# Reshaping a nanobody against a clostridial DUF2325 protein

The starting nanobody sat against a helical patch on its target, a DUF2325 domain-containing protein from Clostridia, making most of its contacts through the CDR2 loop. All structures and binding effects described here were computed, not measured.

Target sequence: MSVVIIGGLDRMNSHYKNICKKHGCKSKVFTQPPANFQNQIGNPDLIVVFTKTVAHKMLDVATLKAQRTGTAIKYCHSSSSGALDEVLSEHLAC

Starting nanobody: QVQLQESGGGLVQAGGSLRLSCAASGSITDGDIVGWYRQAPGKQREFVAISLRELTDYAGSVKGRFTISRDNAKNTVYLQMNSLEPEDTAVYYCNVLIRLRNYWGQGTQVTVSA

Here is the predicted structure of the unmutated complex.
């Protein structure tokens, strides 16, 4: 399963990836908008948005992708490791 | 509830152009997602174009030939179709996502003859 994470804290990038790996997920983490984010977001199985720290233009790209392709999108208020772990556990338990 | 009505379809020769319109019965804002999908006979409905604010995206088969646009003052969504090919023959559906609710039109037939 592939996960794209948008928002969060730059210093947490490796932590986010490790948590995804713990759940058996491959991940891409975008804490800041890259130049061609619309192309780089790809076609993940899940998009996780850290709403407190996400740039509006990244949120728009993610929302448009989810609408175009039916990709699952989860909104998470906290950008902590524990919050990400909980979101992944809840999504995968189904 | 928002009702959508497409118009502007018809029969056109390959290489020609058409402009589809989709009139909405309710308000559409820049924050709402607008899109076009199409369904050829015997095939599944497929994505054509989508727009949110300044962002647009297109299916690879129509990129460079089709342009989605909107006029929020008229609550209308457009699809400009240029360089039409017989493979573009389908029923075209307007779609709007407003506050997480999807609305669909009844469709307009586009037929492209060789």
């Amino acid at each position: 399963m592939s996960v794209v994470i948008i928002g969060g804290l730059d210093r947490m990038n490796s932590h986010y990836k490790n948590i995804c790996k713990k759940h058996g997920c491959k991940s891409k983490v975008f804490t800041q908008p890259p130049a061609n984010f619309q192309n780089q977001i790809g076609n993940p199985d899940l998009i996780v948005v850290f709403t407190k720290t996400v740039a509006h233009k990244m949120l728009d790209v993610a929302t448009l992708k989810a609408q175009r392709t039916g990709t699952a999108i989860k909104y998470c208020h906290s950008s902590s490791s524990g919050a990400l772990d909980e979101v992944l556990s809840e999504h995968l338990a189904c | 509830q928002v009702q959508l009505q497409e118009s502007g379809g018809g029969l056109v020769q390959a290489g020609g152009s058409l402009r589809l319109s989709c009139a909405a019965s309710g308000s559409i804002t820049d924050g709402d997602i607008v899109g076009w999908y199409r369904q050829a006979p015997g095939k599944q409905r497929e994505f054509v174009a989508i727009s949110l604010r300044e962002l647009t995206d297109y299916a690879g088969s129509v990129k460079g030939r089709f342009t989605i646009s909107r006029d929020n003052a008229k609550n209308t969504v457009y699809l400009q179709m240029n360089s039409l090919e017989p493979e573009d023959t389908a029923v075209y559906y307007c779609n709007v996502l407003i506050r997480l609710r999807n609305y669909w039109g009844q469709g307009t037939q586009v037929t492209v003859s060789a």

With each chain numbered sequentially, the nanobody's Ile50, Leu52 and Leu55 together covered target Asp60, Val61, Leu64, Gln67 and Arg68. Its Arg53 and Asp57 formed salt bridges with target Asp60 and Arg68, respectively, and its Thr56 made a backbone hydrogen bond to target Gln38.

Outside CDR2, the nanobody's Ile33, Asn95, Leu97 and Asn102 gathered around target Gln67, while framework Phe47 leaned on target Arg68. Each design below was built from, and compared with, the best so far, called the reference.

## Leu52 to Val and Leu55 to Ser

Predicted binding deteriorated sharply after these substitutions. The leucines had covered target Asp60, Val61 and Leu64, and the variant could not be placed reliably. Shorter side chains probably gave up too much packing, though neither change was tested alone.

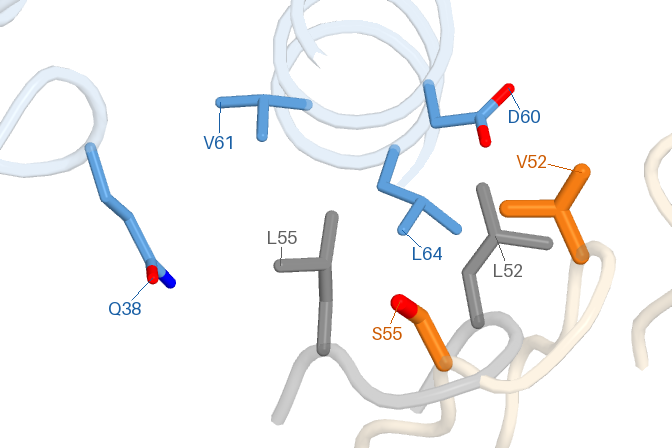
Leu52 to Val and Leu55 to Ser near target Asp60, Val61 and Leu64, with old side chains gray, new ones orange and target residues blue. Each close-up shows one of several predicted models, with close polar atoms joined by dashes; the description keeps to bonds found in a majority of the models.

## Ile50 to Thr and Thr56 to His

In this variant, modelled recognition was far poorer than in the reference, and no dependable binding arrangement emerged. Threonine may have weakened Ile50's packing against target Leu64, Gln67 and Arg68, or histidine may have disturbed the backbone bond to target Gln38.

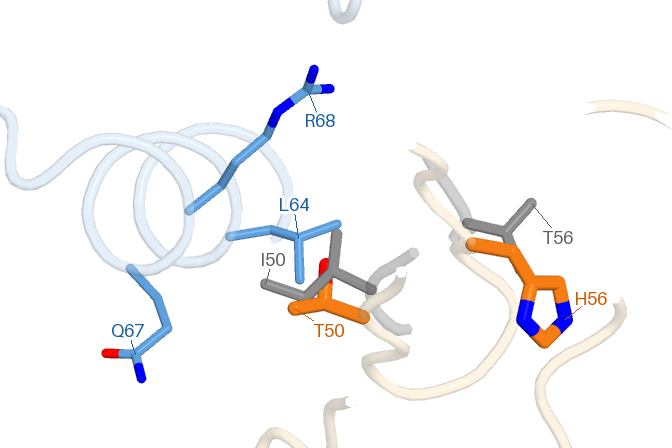
Ile50 to Thr and Thr56 to His, with target Leu64, Gln67 and Arg68.

## Ile33 to His

Applied to the reference, this CDR1 substitution strongly disfavored predicted binding. Isoleucine had rested on target Thr63 and Gln67; with histidine, the nanobody's position became uncertain. A broad, polar ring seemed a poor fit here.

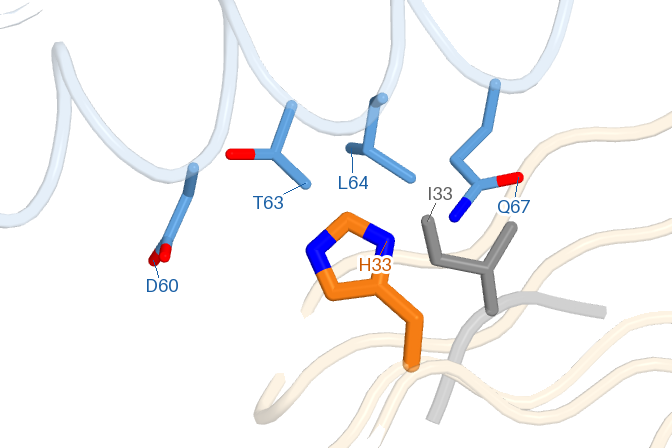
Ile33 to His beside target Thr63 and Gln67.

## Ile33 to Val and Leu97 to Arg

This variant was predicted to bind better and became the reference. The smaller Val33 kept target Gln67 but let go of Thr63. In CDR3, Arg97 preserved leucine's packing and added hydrogen bonds to target Gln67 and Tyr75, while the nanobody's Leu100 settled against that tyrosine. Either substitution could have supplied the gain.

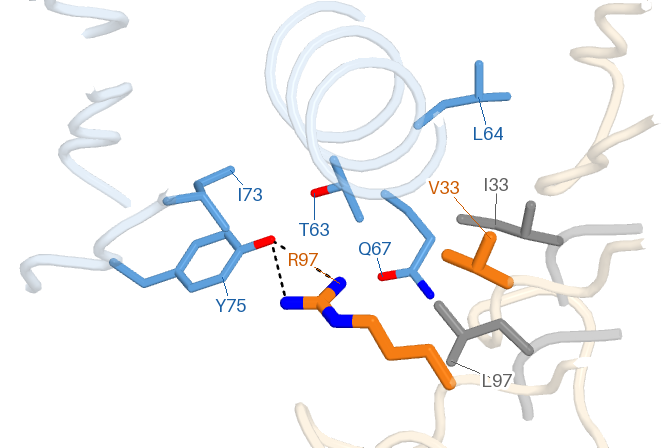
Ile33 to Val and Leu97 to Arg, with target Thr63, Gln67 and Tyr75.

## Leu52 to Phe and Arg53 to Glu

The computed result for this pair was a large loss in binding, with no trustworthy model of the complex. Glutamate put a negative charge where Arg53 had paired with target Asp60, probably causing repulsion. Phenylalanine may also have crowded Leu52's place against target Asp60, Thr63 and Leu64.

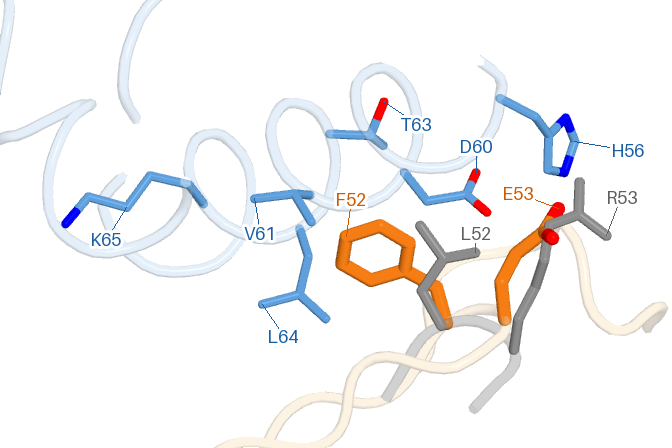
Leu52 to Phe and Arg53 to Glu laid onto the reference pose, near target Asp60, Thr63 and Leu64.

## Ile50 to Asn

Predicted binding improved after this substitution, which was carried forward. Asparagine gave up packing against target Gln67 and Arg68 but stayed on Leu64 and hydrogen-bonded to its backbone. The nanobody's Thr56 and Tyr58 picked up backbone bonds to target Gln38 and Arg68, although the contacts with target Tyr75 disappeared. Better anchoring of CDR2 apparently outweighed those losses.

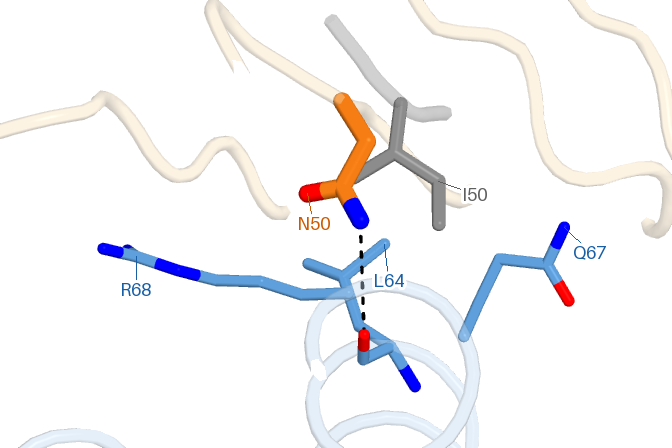
Ile50 to Asn beside target Leu64, Gln67 and Arg68.

## Val33 to Gly and Asn50 to Asp

Together, these substitutions heavily disfavored modelled binding and left the docking unresolved. Glycine removed the side chain touching target Gln67. Aspartate resembles asparagine in shape but lacks its hydrogen-bond donor, so it probably could not keep the bond to target Leu64.

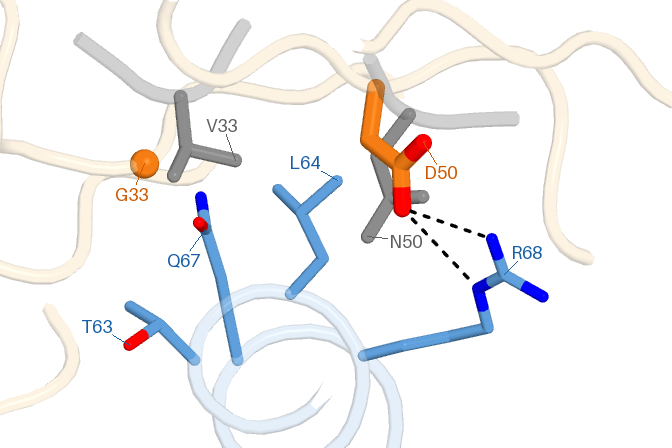
Val33 to Gly and Asn50 to Asp, with target Leu64 and Gln67.

## Asn95 to Leu

This CDR3 variant was expected to bind about as well, so the reference stayed. Leucine replaced a hydrogen bond to target Gln67 with packing. The nanobody's Tyr37 and Asn50 gained bonds to that glutamine while Arg97 and Asn102 lost their hold on it, suggesting an even trade.

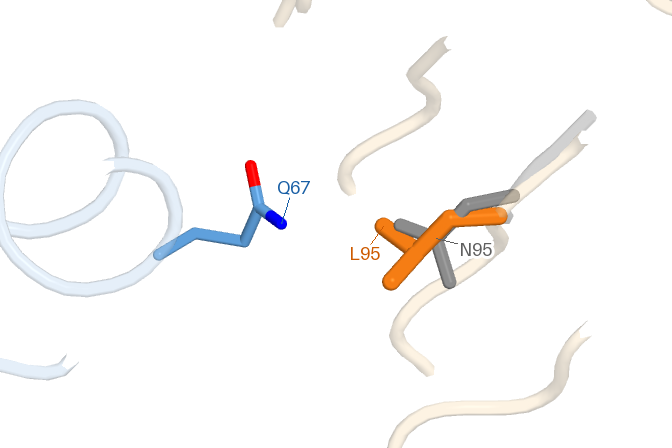
Asn95 to Leu beside target Gln67.

## Leu55 to Phe and Tyr58 to Gln

For this pair, the prediction was a gain in binding, and both substitutions joined the reference. Phe55 retained target Asp60 and Val61 and also reached Lys57, while Gln58 kept the backbone bond to target Arg68. The ring's wider coverage is a plausible, though not isolated, explanation. The gain came despite the nanobody's Glu54 approaching the similarly charged target Asp60.

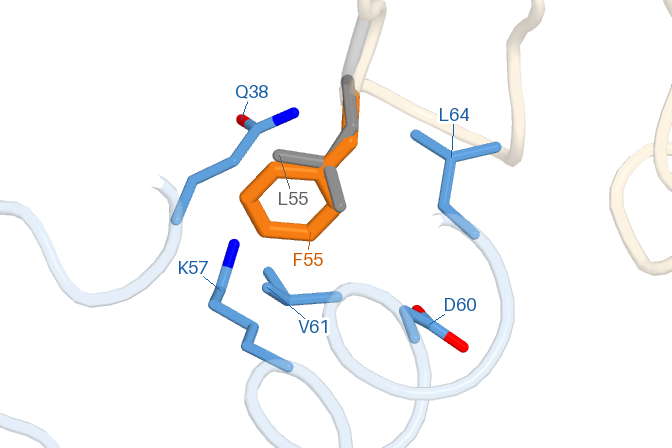
Leu55 to Phe near target Lys57, Asp60 and Val61.

## Glu54 to Met and Asn102 to Pro

Computed binding deteriorated after these substitutions. Methionine removed the like-charge pairing with target Asp60 but reduced a salt bridge with target Lys57 to simple packing. Proline lost Asn102's hydrogen bond to target Gln67. New packing between the nanobody's Leu52 and target Leu64 apparently could not compensate.

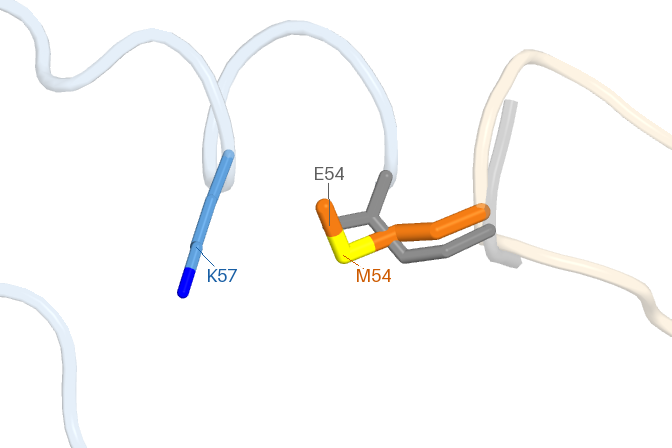
Glu54 to Met beside target Lys57.

## Ser51 to Phe and Leu52 to Glu

Predicted recognition was much poorer in this design, which had no convincing placement. Ser51 had only grazed target Leu64, whereas Leu52 had lain against target Asp60 and Thr63. That made a new acid beside Asp60 the likelier problem.

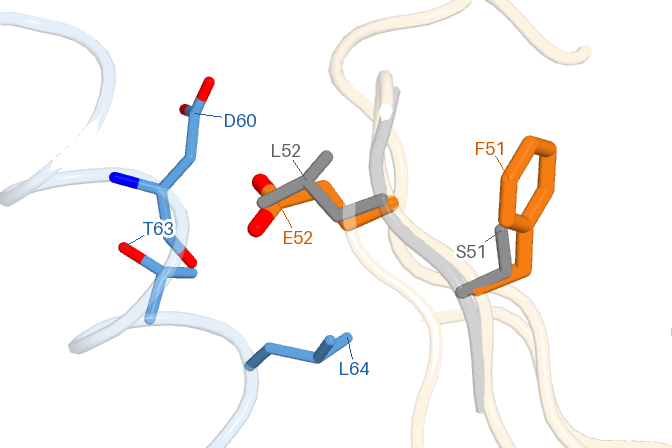
Ser51 to Phe and Leu52 to Glu laid onto the reference pose, with target Asp60, Thr63 and Leu64.

## Arg97 to Gly

Removing this side chain disfavored predicted binding. Arginine had packed against target Gln67, which glycine hardly reached. Lost packing, perhaps with a floppier CDR3, could explain the decline.

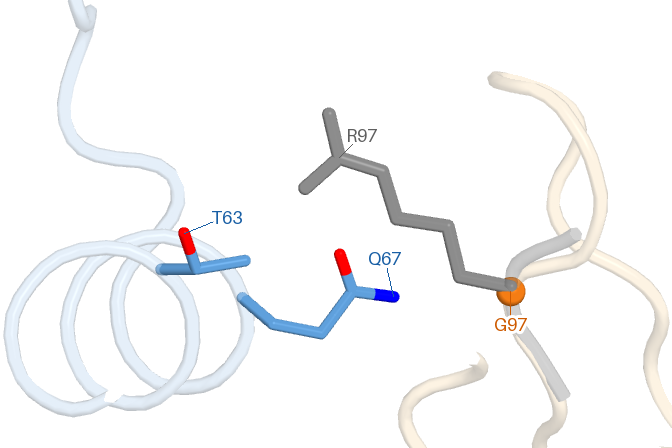
Arg97 to Gly near target Thr63 and Gln67.

## Ser51 to Lys

The lysine variant was modelled to bind about as well and was not kept. Both residues merely brushed target Leu64, suggesting that this side chain contributed little to the interface.

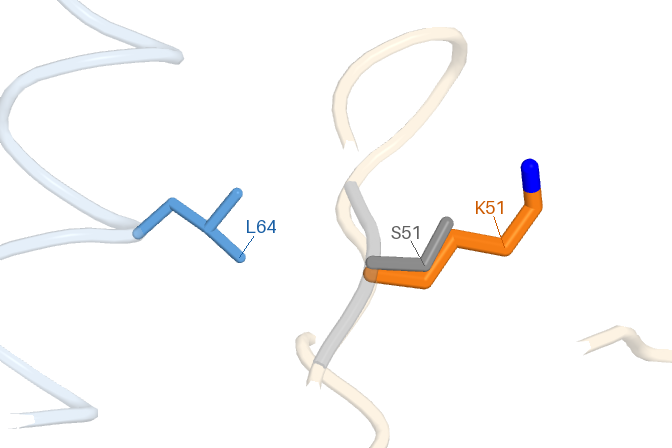
Ser51 to Lys near target Leu64.

## Leu52 to Glu

For this substitution alone, the predicted result was a severe loss of binding, with no reliable fit. It replaced nonpolar packing against target Asp60 and Thr63 with a charge that Asp60 would likely repel. Glu52 was therefore enough to account for the earlier loss without Phe51.

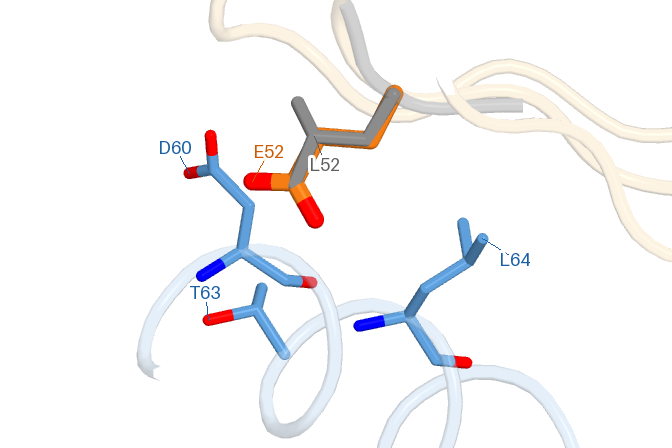
Leu52 to Glu laid onto the reference pose, beside target Asp60, Thr63 and Leu64.

## Arg97 to Leu and Leu100 to Gln

Predicted binding remained comparable, and the reference stood. Leucine packed against target Gln67 as arginine had, while neither residue at position 100 held a lasting contact. Position 97 seemed to need packing more than charge.

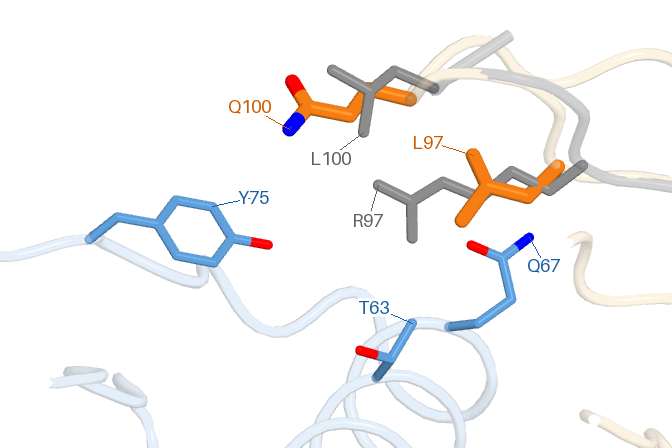
Arg97 to Leu and Leu100 to Gln, with target Gln67 and Tyr75.

## Asp57 to Glu and Arg97 to Pro

In this variant, computed recognition was far poorer. The longer Glu57 kept the salt bridge to target Arg68, added one to Lys65 and shifted its packing from Arg68 to Leu64. Pro97 still touched target Gln67, but the nanobody's Gln58 lost its backbone bond. These contacts hardly explain so large a drop; proline may have strained CDR3.

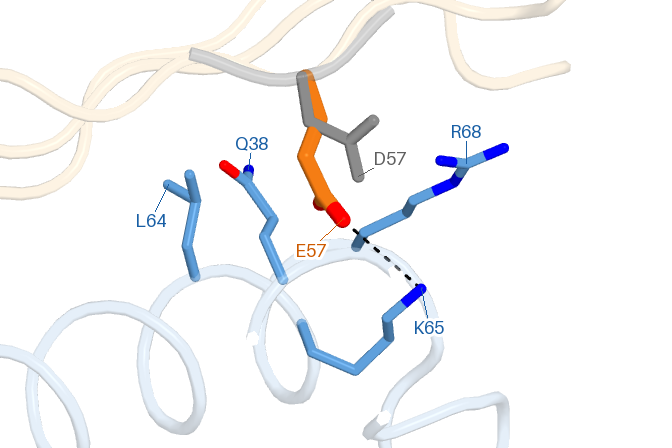
Asp57 to Glu near target Leu64, Lys65 and Arg68.

## Asp32 to Asn and Arg97 to Leu

This pair was neutral for predicted binding and was not adopted. Position 32 in CDR1 made no consistent contact either way, and Leu97 again stood in for arginine against target Gln67.

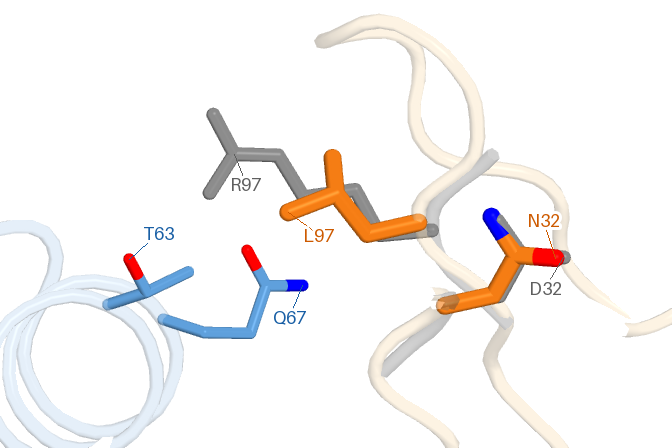
Asp32 to Asn and Arg97 to Leu, with target Thr63 and Gln67.

## Asn50 to Ile and Phe55 to Leu

This double reversion was predicted to bind far worse. Ile50 regained broader packing but lost the bond to target Leu64, and Leu55 no longer reached target Lys57. The backbone bonds to target Gln38 and Arg68 also vanished. Contacts with target Tyr75 returned, but seemingly mattered less than the seating of CDR2.

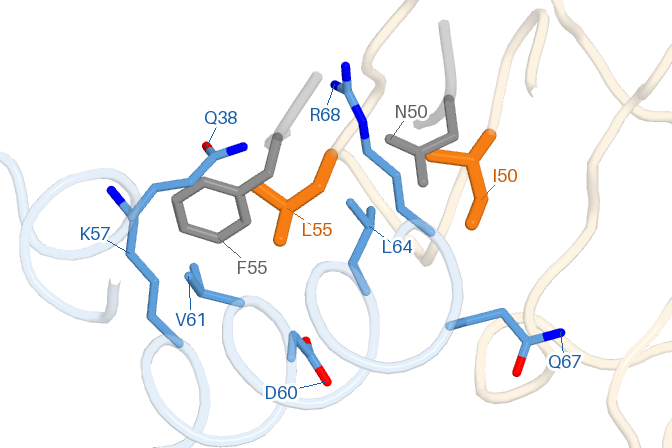
Asn50 to Ile and Phe55 to Leu, with target Gln38, Lys57, Leu64 and Arg68.

## What this target wants from a binder

The best design combined Ile33 to Val, Ile50 to Asn, Leu55 to Phe, Tyr58 to Gln and Leu97 to Arg. It was predicted to bind far better than the start, with moderate confidence in the modelled interface.

Final nanobody: QVQLQESGGGLVQAGGSLRLSCAASGSITDGDVVGWYRQAPGKQREFVANSLREFTDQAGSVKGRFTISRDNAKNTVYLQMNSLEPEDTAVYYCNVRIRLRNYWGQGTQVTVSA

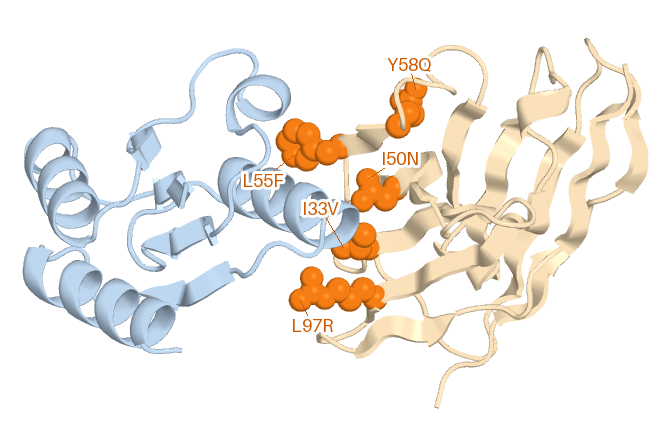
The final complex, with the target pale blue, the nanobody pale orange and side chains that differ from the start as orange spheres.

The predictions favored an interface carried by CDR2. That meant asparagine at 50 to bond with the backbone of target Leu64, leucine at 52 against target Asp60 and Thr63, and phenylalanine at 55, introduced alongside Gln58, across target Lys57, Asp60 and Val61. Around these, the nanobody's Arg53, Glu54 and Asp57 complemented the charges of target Asp60, Lys57 and Arg68.

At target Gln67, the predictions favored a compact nonpolar residue such as valine at nanobody position 33 and a substantial packing side chain, arginine or leucine, at 97. Position 95 accepted either asparagine's hydrogen bond or leucine's packing.

The clearest things to avoid were glutamate at 52, histidine at 33 and glycine at 97. Acids at 50 or 53, smaller side chains at 52 and 55, and prolines in CDR3 also fared badly in the predictions, but only in paired substitutions, so those warnings are less certain.